Substitutions in a nanobody directed at Clostridium acetobutylicum bacteriohemerythrin

The site on this bacteriohemerythrin is a mostly helical surface where aromatic and aliphatic side chains lie among lysines and glutamates. A binder must fit this mixed surface while paying the cost of displacing water from its charged groups.

Target sequence: MFVWKDEFELGIDKIDNEHRKLFEIANKGYELLKNEFYVDKYDKIMDIIVELKEYAEFHFSEEEDYLASIGYKKLFTHKLEHDSFIKKVESFNIKEIDYDQDKYIQEMLDFVVTWIKEHILEKDREYID

Starting nanobody: EVQLLESGGGEVQPGGSLRLSCAASGFSVMFYGMSWYRQAPGKQREWVSTITVDDTIYYAESVKGRFTISRDNAKNTLYLQMSSLRAEDTAVYYCAKGGVRAVDGDESNVEYWGQGTLVTVKP

A model of the two together, with the target as the first chain:
Amino acid sequence: MFVWKDEFELGIDKIDNEHRKLFEIANKGYELLKNEFYVDKYDKIMDIIVELKEYAEFHFSEEEDYLASIGYKKLFTHKLEHDSFIKKVESFNIKEIDYDQDKYIQEMLDFVVTWIKEHILEKDREYID
Amino acid sequence: EVQLLESGGGEVQPGGSLRLSCAASGFSVMFYGMSWYRQAPGKQREWVSTITVDDTIYYAESVKGRFTISRDNAKNTLYLQMSSLRAEDTAVYYCAKGGVRAVDGDESNVEYWGQGTLVTVKP
Repeated sequence: MFVWKDEFELGIDKIDNEHRKLFEIANKGYELLKNEFYVDKYDKIMDIIVELKEYAEFHFSEEEDYLASIGYKKLFTHKLEHDSFIKKVESFNIKEIDYDQDKYIQEMLDFVVTWIKEHILEKDREYID
Repeated sequence: EVQLLESGGGEVQPGGSLRLSCAASGFSVMFYGMSWYRQAPGKQREWVSTITVDDTIYYAESVKGRFTISRDNAKNTLYLQMSSLRAEDTAVYYCAKGGVRAVDGDESNVEYWGQGTLVTVKP
């Protein structure tokens, strides 16, 4: 479960709101995982992952446009990280897992949240300096 | 409780083949960059190969075309298939776990190391 902190603020309202939305979508996945009685929770969690991927694509396009508009010199390497994340999220497939699916989903959501946190704190913060 | 346990090392004749395995516990290999490194006696540890989080694969020039890195997510295991082995491949081989953003073989990205498995290529 992700909790928003002031350290994630970049000071660009549109970008900050989009980052909050990414974490909000990921938290919907954690909420579904906690429900032991919800039928088809795995399918619904994978629907949330599709929603997250689509919003991330939108957000990355917005952020890359912003970086282009300010002439950010490291835009290409920044985009490579974005592309790598999307490629990884596209590879998620719960139906091909023949071990503990709850553990797979927990680790999948943890990957997404950790990636976004580190990207904001280590890469996005670079462009506001 | 992150553990990386390498196995499959041993003695082999020049031109031979070995398959190294790295059994991981405490995390799933599919969510992290994973690498192989090696250290020959009296030398500094050197990077061999990386499979990134998004399954992009890189090799050191000295092993390109002879070694193949892969992972089996169901067995939670990283592999290094070595072929056309040479005397200079003699080393202790280490499995290494990187982070979720590891997109290259930079050693500064390594979070955990295995204990190593010895490969000896006989003259």

Numbering runs sequentially along each chain and follows no antibody scheme. All structures and outcomes come from computational prediction of the interface, and none from an assay. Each mutant is made from, and compared with, the current lead, initially the starting nanobody.

The p.Ser28Phe substitution replaces a CDR1 serine that hydrogen-bonds to target Glu107. It is predicted to stabilize the complex greatly, and the mutant becomes the current lead. Phe28 keeps a backbone hydrogen bond to Glu107 and lies against target Ile97, Lys103 and Tyr104, probably burying nonpolar surface that serine cannot reach.

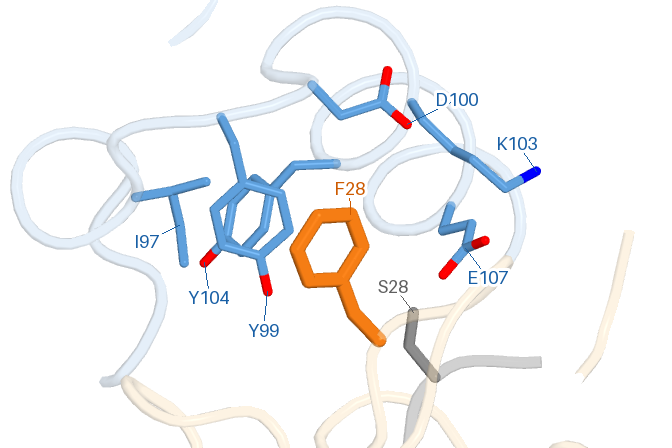
The p.Ser28Phe site, with the old side chain gray, the new one orange and target residues, including Ile97, Lys103, Tyr104 and Glu107, blue. Dashes in these pictures mark polar contacts in a single prediction; the description keeps to bonds found in a majority of the models.

In CDR2, p.Asp54Gln alters a residue that only grazes target Ser84. The predicted effect is neutral, and the lead stands. Gln54 rests on Ser84 and binder Asp55 pairs with target Lys88, gains perhaps offset as binder Val100 leaves target Phe111.

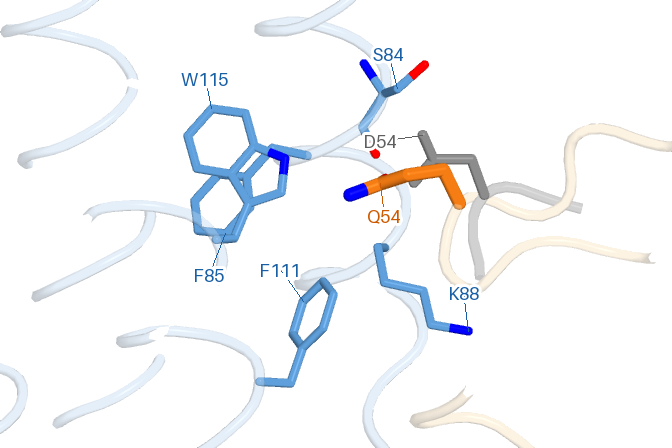
The p.Asp54Gln site beside target Ser84, Lys88 and Phe111.

In p.Met30Gln/p.Ser108Asp, the CDR1 methionine being replaced touches target Phe92 and Tyr104, while the CDR3 serine has no lasting contact. The pair is predicted to be damaging and is dropped. Gln30 retains the backbone bond to target Lys88 but trades packing for hydrogen bonds to Ser91 and Tyr104. Hydrogen bonds also form elsewhere, while CDR3 loses contacts. Lost nonpolar packing is a plausible cause, although neither substitution is isolated.

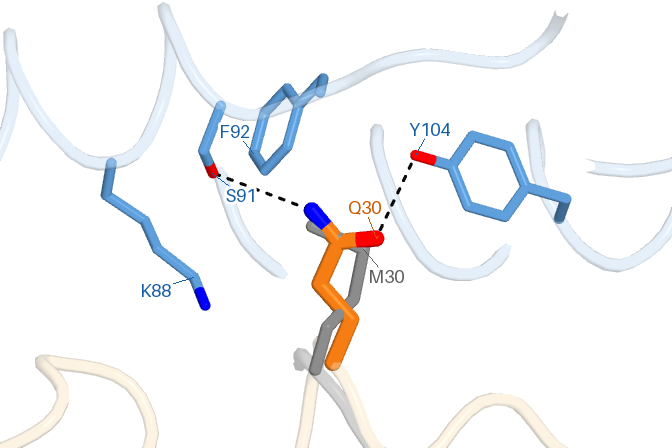
The p.Met30Gln site with target Lys88, Ser91, Phe92 and Tyr104.

With p.Phe28Tyr, a hydroxyl is added to the ring lying against target Ile97, Lys103 and Tyr104. It is predicted to be tolerated without benefit, so Phe28 stays. Tyrosine preserves the packing and hydrogen-bonds to the target backbone at Tyr99 and Asp100, which may only repay the hydroxyl's desolvation.

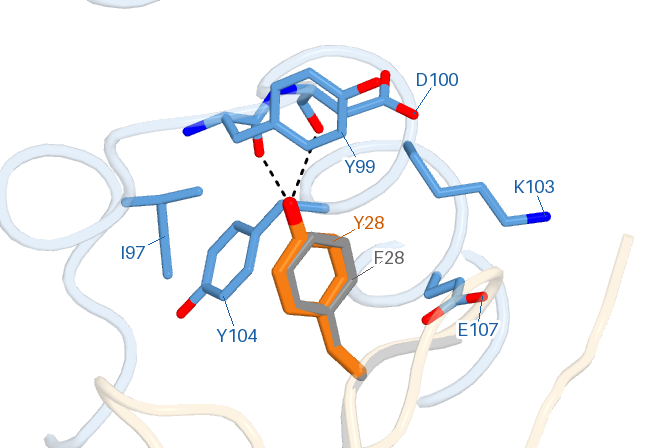
The p.Phe28Tyr site among target Ile97, Tyr99, Asp100 and Tyr104.

The mutant p.Gly26His/p.Met30Trp changes a CDR1 glycine that skims target Lys103 and Glu107, and the methionine on target Phe92 and Tyr104. It is predicted to destabilize the complex and is set aside. His26 remains peripheral, Trp30 leans on target Lys88 instead of the aromatic pair, and binder Phe28 loses target Ile97. The indole may be too bulky for methionine's place, though histidine could contribute.

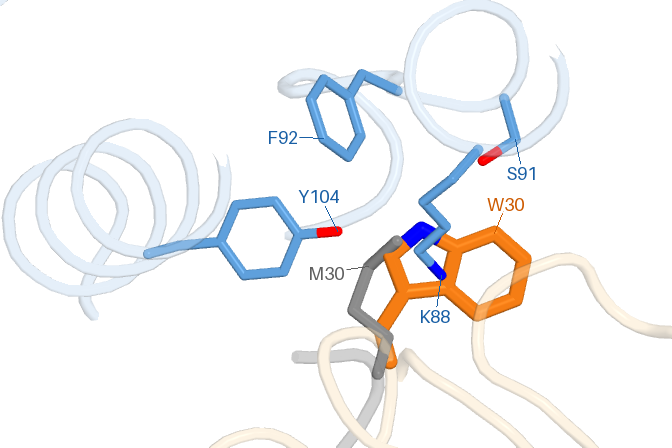
The p.Met30Trp site near target Lys88, Phe92 and Tyr104.

In p.Gly26Tyr/p.Val100Leu, the same glycine changes along with a CDR3 valine touching target Phe111 and Thr114. No appreciable change is predicted, and the lead is retained. Both new residues repeat their predecessors' contacts, suggesting that the extra bulk finds little to cover, and binder Arg101 stops packing against target Glu118.

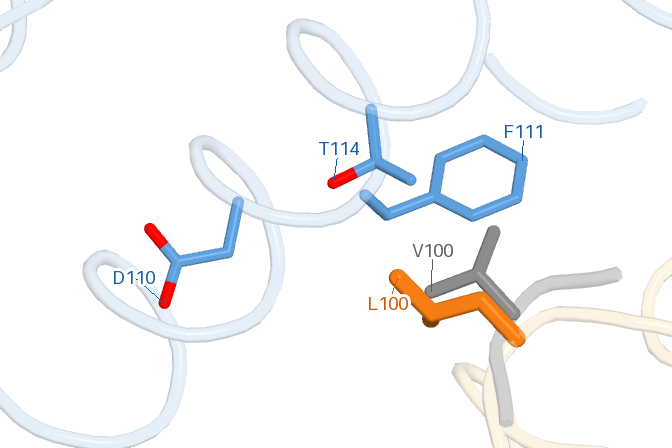
The p.Val100Leu site with target Asp110, Phe111 and Thr114.

Within CDR3, p.Gly98Leu/p.Arg101Phe replaces a glycine with no persistent contact and an arginine salt-bridged to target Glu118 and Glu122. A slight advantage is predicted, and both substitutions enter the current lead. Leu98 stays off the target, whereas Phe101 lies against its Thr114, Trp115 and Glu118. Aromatic packing may compensate for the lost salt bridges, but an indirect effect of Leu98 is also possible.

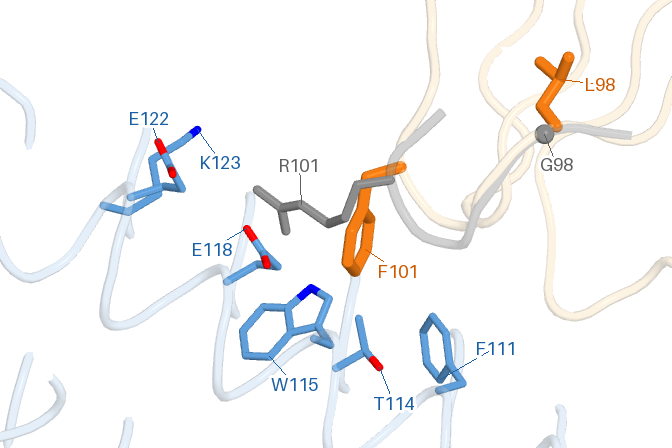
The p.Gly98Leu/p.Arg101Phe sites with target Thr114, Trp115, Glu118 and Glu122.

The p.Phe28Met substitution puts a flexible chain in place of the ring on target Ile97, Lys103 and Tyr104. It is predicted to be severely damaging and is not kept. The nanobody shifts, Met28 meets target Tyr99, Tyr104 and Glu107, and binder Met30, Tyr32 and Val53 lose contacts. Hydrophobicity alone seems insufficient here, and a flat, rigid ring may set the binding orientation.

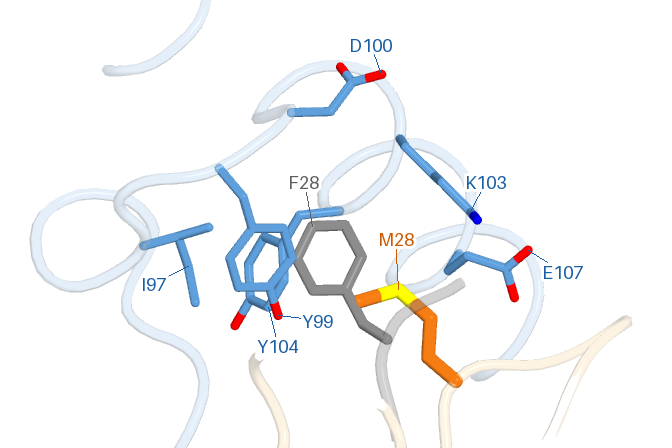
The p.Phe28Met site among target Ile97, Tyr99, Lys103 and Tyr104.

Neither residue replaced in p.Tyr58Asn/p.Glu111Asp, in CDR2 and CDR3 respectively, touches the target consistently. The mutant is predicted to be neutral and is not adopted. The new residues also stay clear of the interface, which probably explains the indifference.

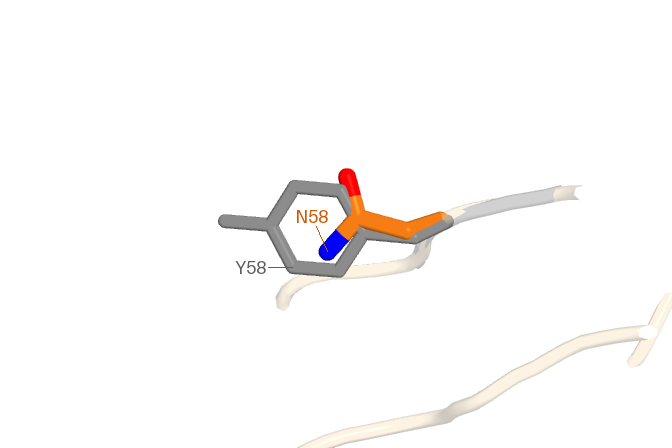
The p.Tyr58Asn site, with no target residue near enough to draw.

The mutant p.Gly26Asn/p.Phe31Thr alters the peripheral glycine and a CDR1 ring nestled among target Phe92, Tyr104, Glu107, Met108 and Phe111. Destabilization is predicted, leaving the lead unchanged. Asn26 only brushes the target. Thr31 hydrogen-bonds to target Lys88 and Glu107 but no longer reaches Phe92, Tyr104 or Met108. An underfilled hydrophobic patch is the likely cause, though the substitutions are not tested apart.

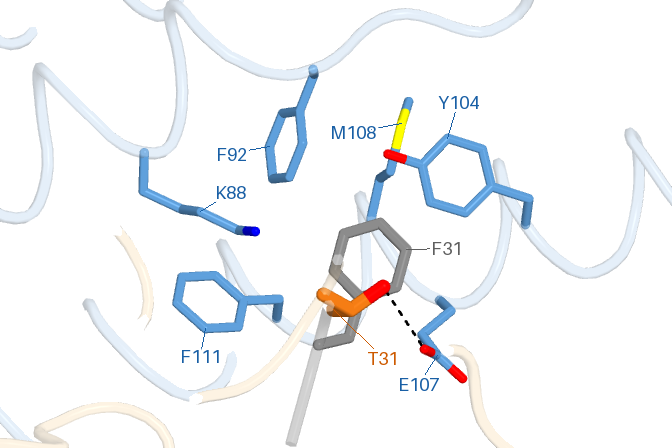
The p.Phe31Thr site with target Phe92, Tyr104, Met108 and Phe111.

With p.Phe28Ser, the starting residue replaces the ring that contacts target Ile97, Lys103 and Tyr104. This is predicted to destabilize the complex greatly, and Phe28 is retained. Ser28 touches only target Glu107, and the nanobody moves, losing the same supporting contacts as with methionine. This again suggests that the ring is an anchor.

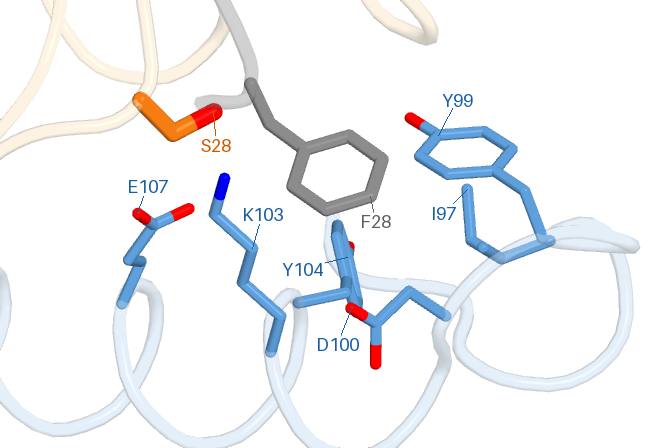
The p.Phe28Ser site near target Ile97, Lys103, Tyr104 and Glu107.

In CDR1, p.Met30Asp/p.Tyr32His replaces the methionine on target Phe92 and Tyr104 and a tyrosine resting on target Glu107. The combination is predicted to be damaging and is discarded. Asp30 gains a salt bridge to target Lys88 and a hydrogen bond to Tyr104, while His32 disengages. The polar gains apparently fail to cover the packing lost across both positions.

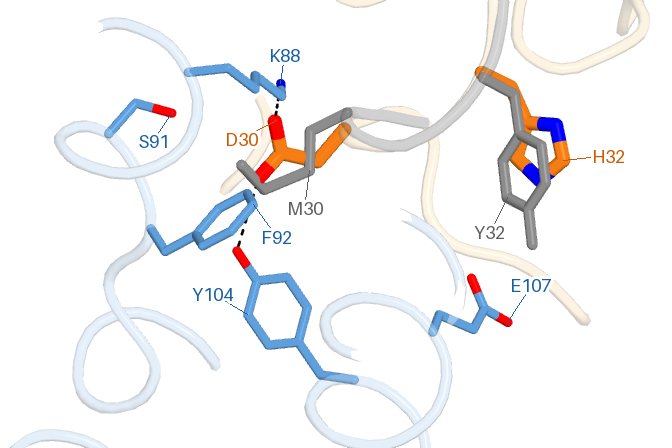
The p.Met30Asp/p.Tyr32His sites with target Lys88, Phe92, Tyr104 and Glu107.

Two rings change in p.Phe28Ser/p.Phe101Lys, one on target Ile97, Lys103 and Tyr104, the other on Thr114, Trp115 and Glu118. Severe destabilization is predicted, and the lead stands. In a shifted complex, Ser28 hydrogen-bonds to target Glu107, while Lys101 lies along target Trp115, Glu118 and His119 and pairs with Glu122. The serine alone could account for the outcome, so the lysine's effect is unresolved.

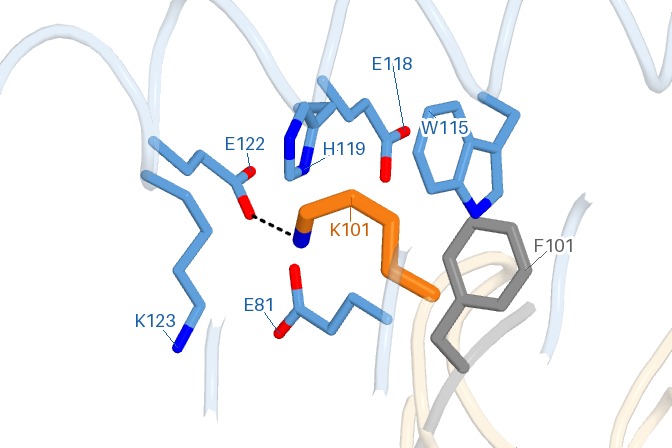
The p.Phe101Lys site near target Trp115, Glu118, His119 and Glu122, with the old binder overlaid on the new pose.

The single substitution p.Met30Glu places a carboxylate where methionine meets target Phe92 and Tyr104. It is predicted to destabilize the complex and is not carried forward. Glu30 touches and hydrogen-bonds to Tyr104 but loses Phe92, as do glutamine, tryptophan and aspartate here, suggesting that this nonpolar contact matters.

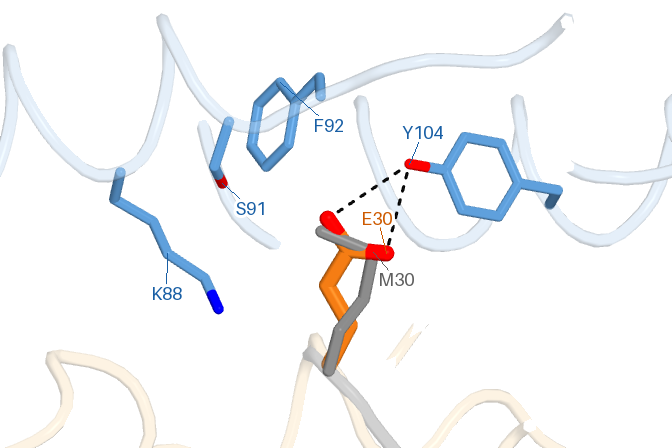
The p.Met30Glu site beside target Lys88, Phe92 and Tyr104.

In p.Asp54Thr/p.Val100Ala, the outgoing aspartate grazes target Ser84 and the valine touches target Phe111. The mutant is predicted to be advantageous and becomes the current lead. Thr54 takes up contact with Phe111 as Ala100 withdraws, and binder Asp55 forms a salt bridge with target Lys88. That bridge also appears with the neutral p.Asp54Gln, so repacking around Phe111 may matter more, although neither substitution can be credited alone.

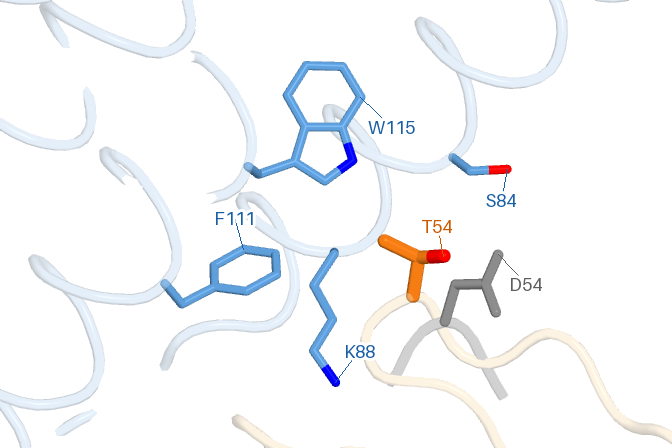
The p.Asp54Thr site with target Ser84, Lys88, Phe111 and Trp115.

The mutant p.Tyr32Gln/p.Thr54Phe changes residues resting on target Glu107 and Phe111, respectively. It is predicted to be tolerated without gain and is not adopted. Phe54 spreads across target Ser84, Lys88, Phe111 and Trp115, but Gln32 scarcely reaches Glu107, the binder's Asp55 bridge disappears, and binder Phe101 trades target Glu118 for Phe111. Gains and losses plausibly cancel.

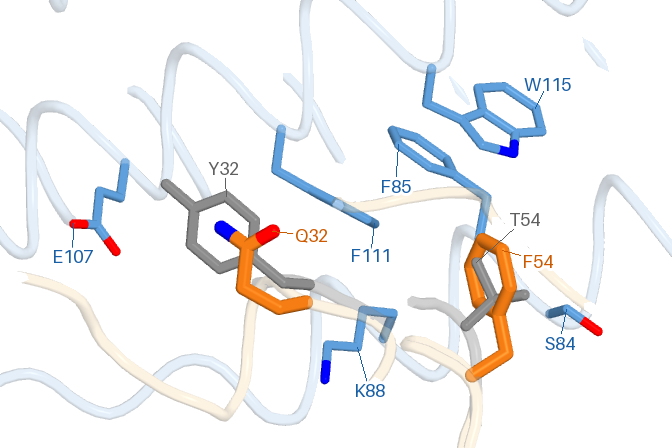
The p.Tyr32Gln/p.Thr54Phe sites with target Ser84, Lys88, Glu107, Phe111 and Trp115.

The best design overall carries p.Ser28Phe/p.Asp54Thr/p.Gly98Leu/p.Val100Ala/p.Arg101Phe. Its interface is modelled with confidence, and its complex is predicted to be far more stable than the starting one.

Final nanobody: EVQLLESGGGEVQPGGSLRLSCAASGFFVMFYGMSWYRQAPGKQREWVSTITVTDTIYYAESVKGRFTISRDNAKNTLYLQMSSLRAEDTAVYYCAKLGAFAVDGDESNVEYWGQGTLVTVKP

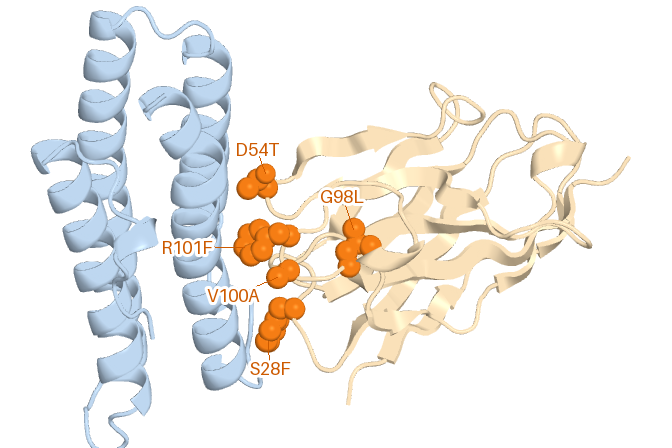
The final complex, with the target pale blue, the binder pale orange and side chains that differ from the start as orange spheres.

The predictions favor a binder that covers this target's nonpolar surface, chiefly through CDR1. Binder position 28 calls for phenylalanine or tyrosine against target Ile97, Lys103 and Tyr104. Methionine is preferred at 30, reaching target Phe92, and phenylalanine appears to suit 31, among target Phe92, Tyr104, Met108 and Phe111. Paired substitutions support threonine at 54, on target Phe111, with alanine at 100, and more weakly phenylalanine at 101, on target Trp115, with leucine at 98. Backbone hydrogen bonds to target Lys88 and Glu107 and the salt bridge from binder Asp55 accompany this packing, while the changes tried at binder positions 58 and 111 offer nothing. The predictions argue against removing the ring at 28, crowding position 30, or exchanging the packing at 30 and 31 for polar contacts.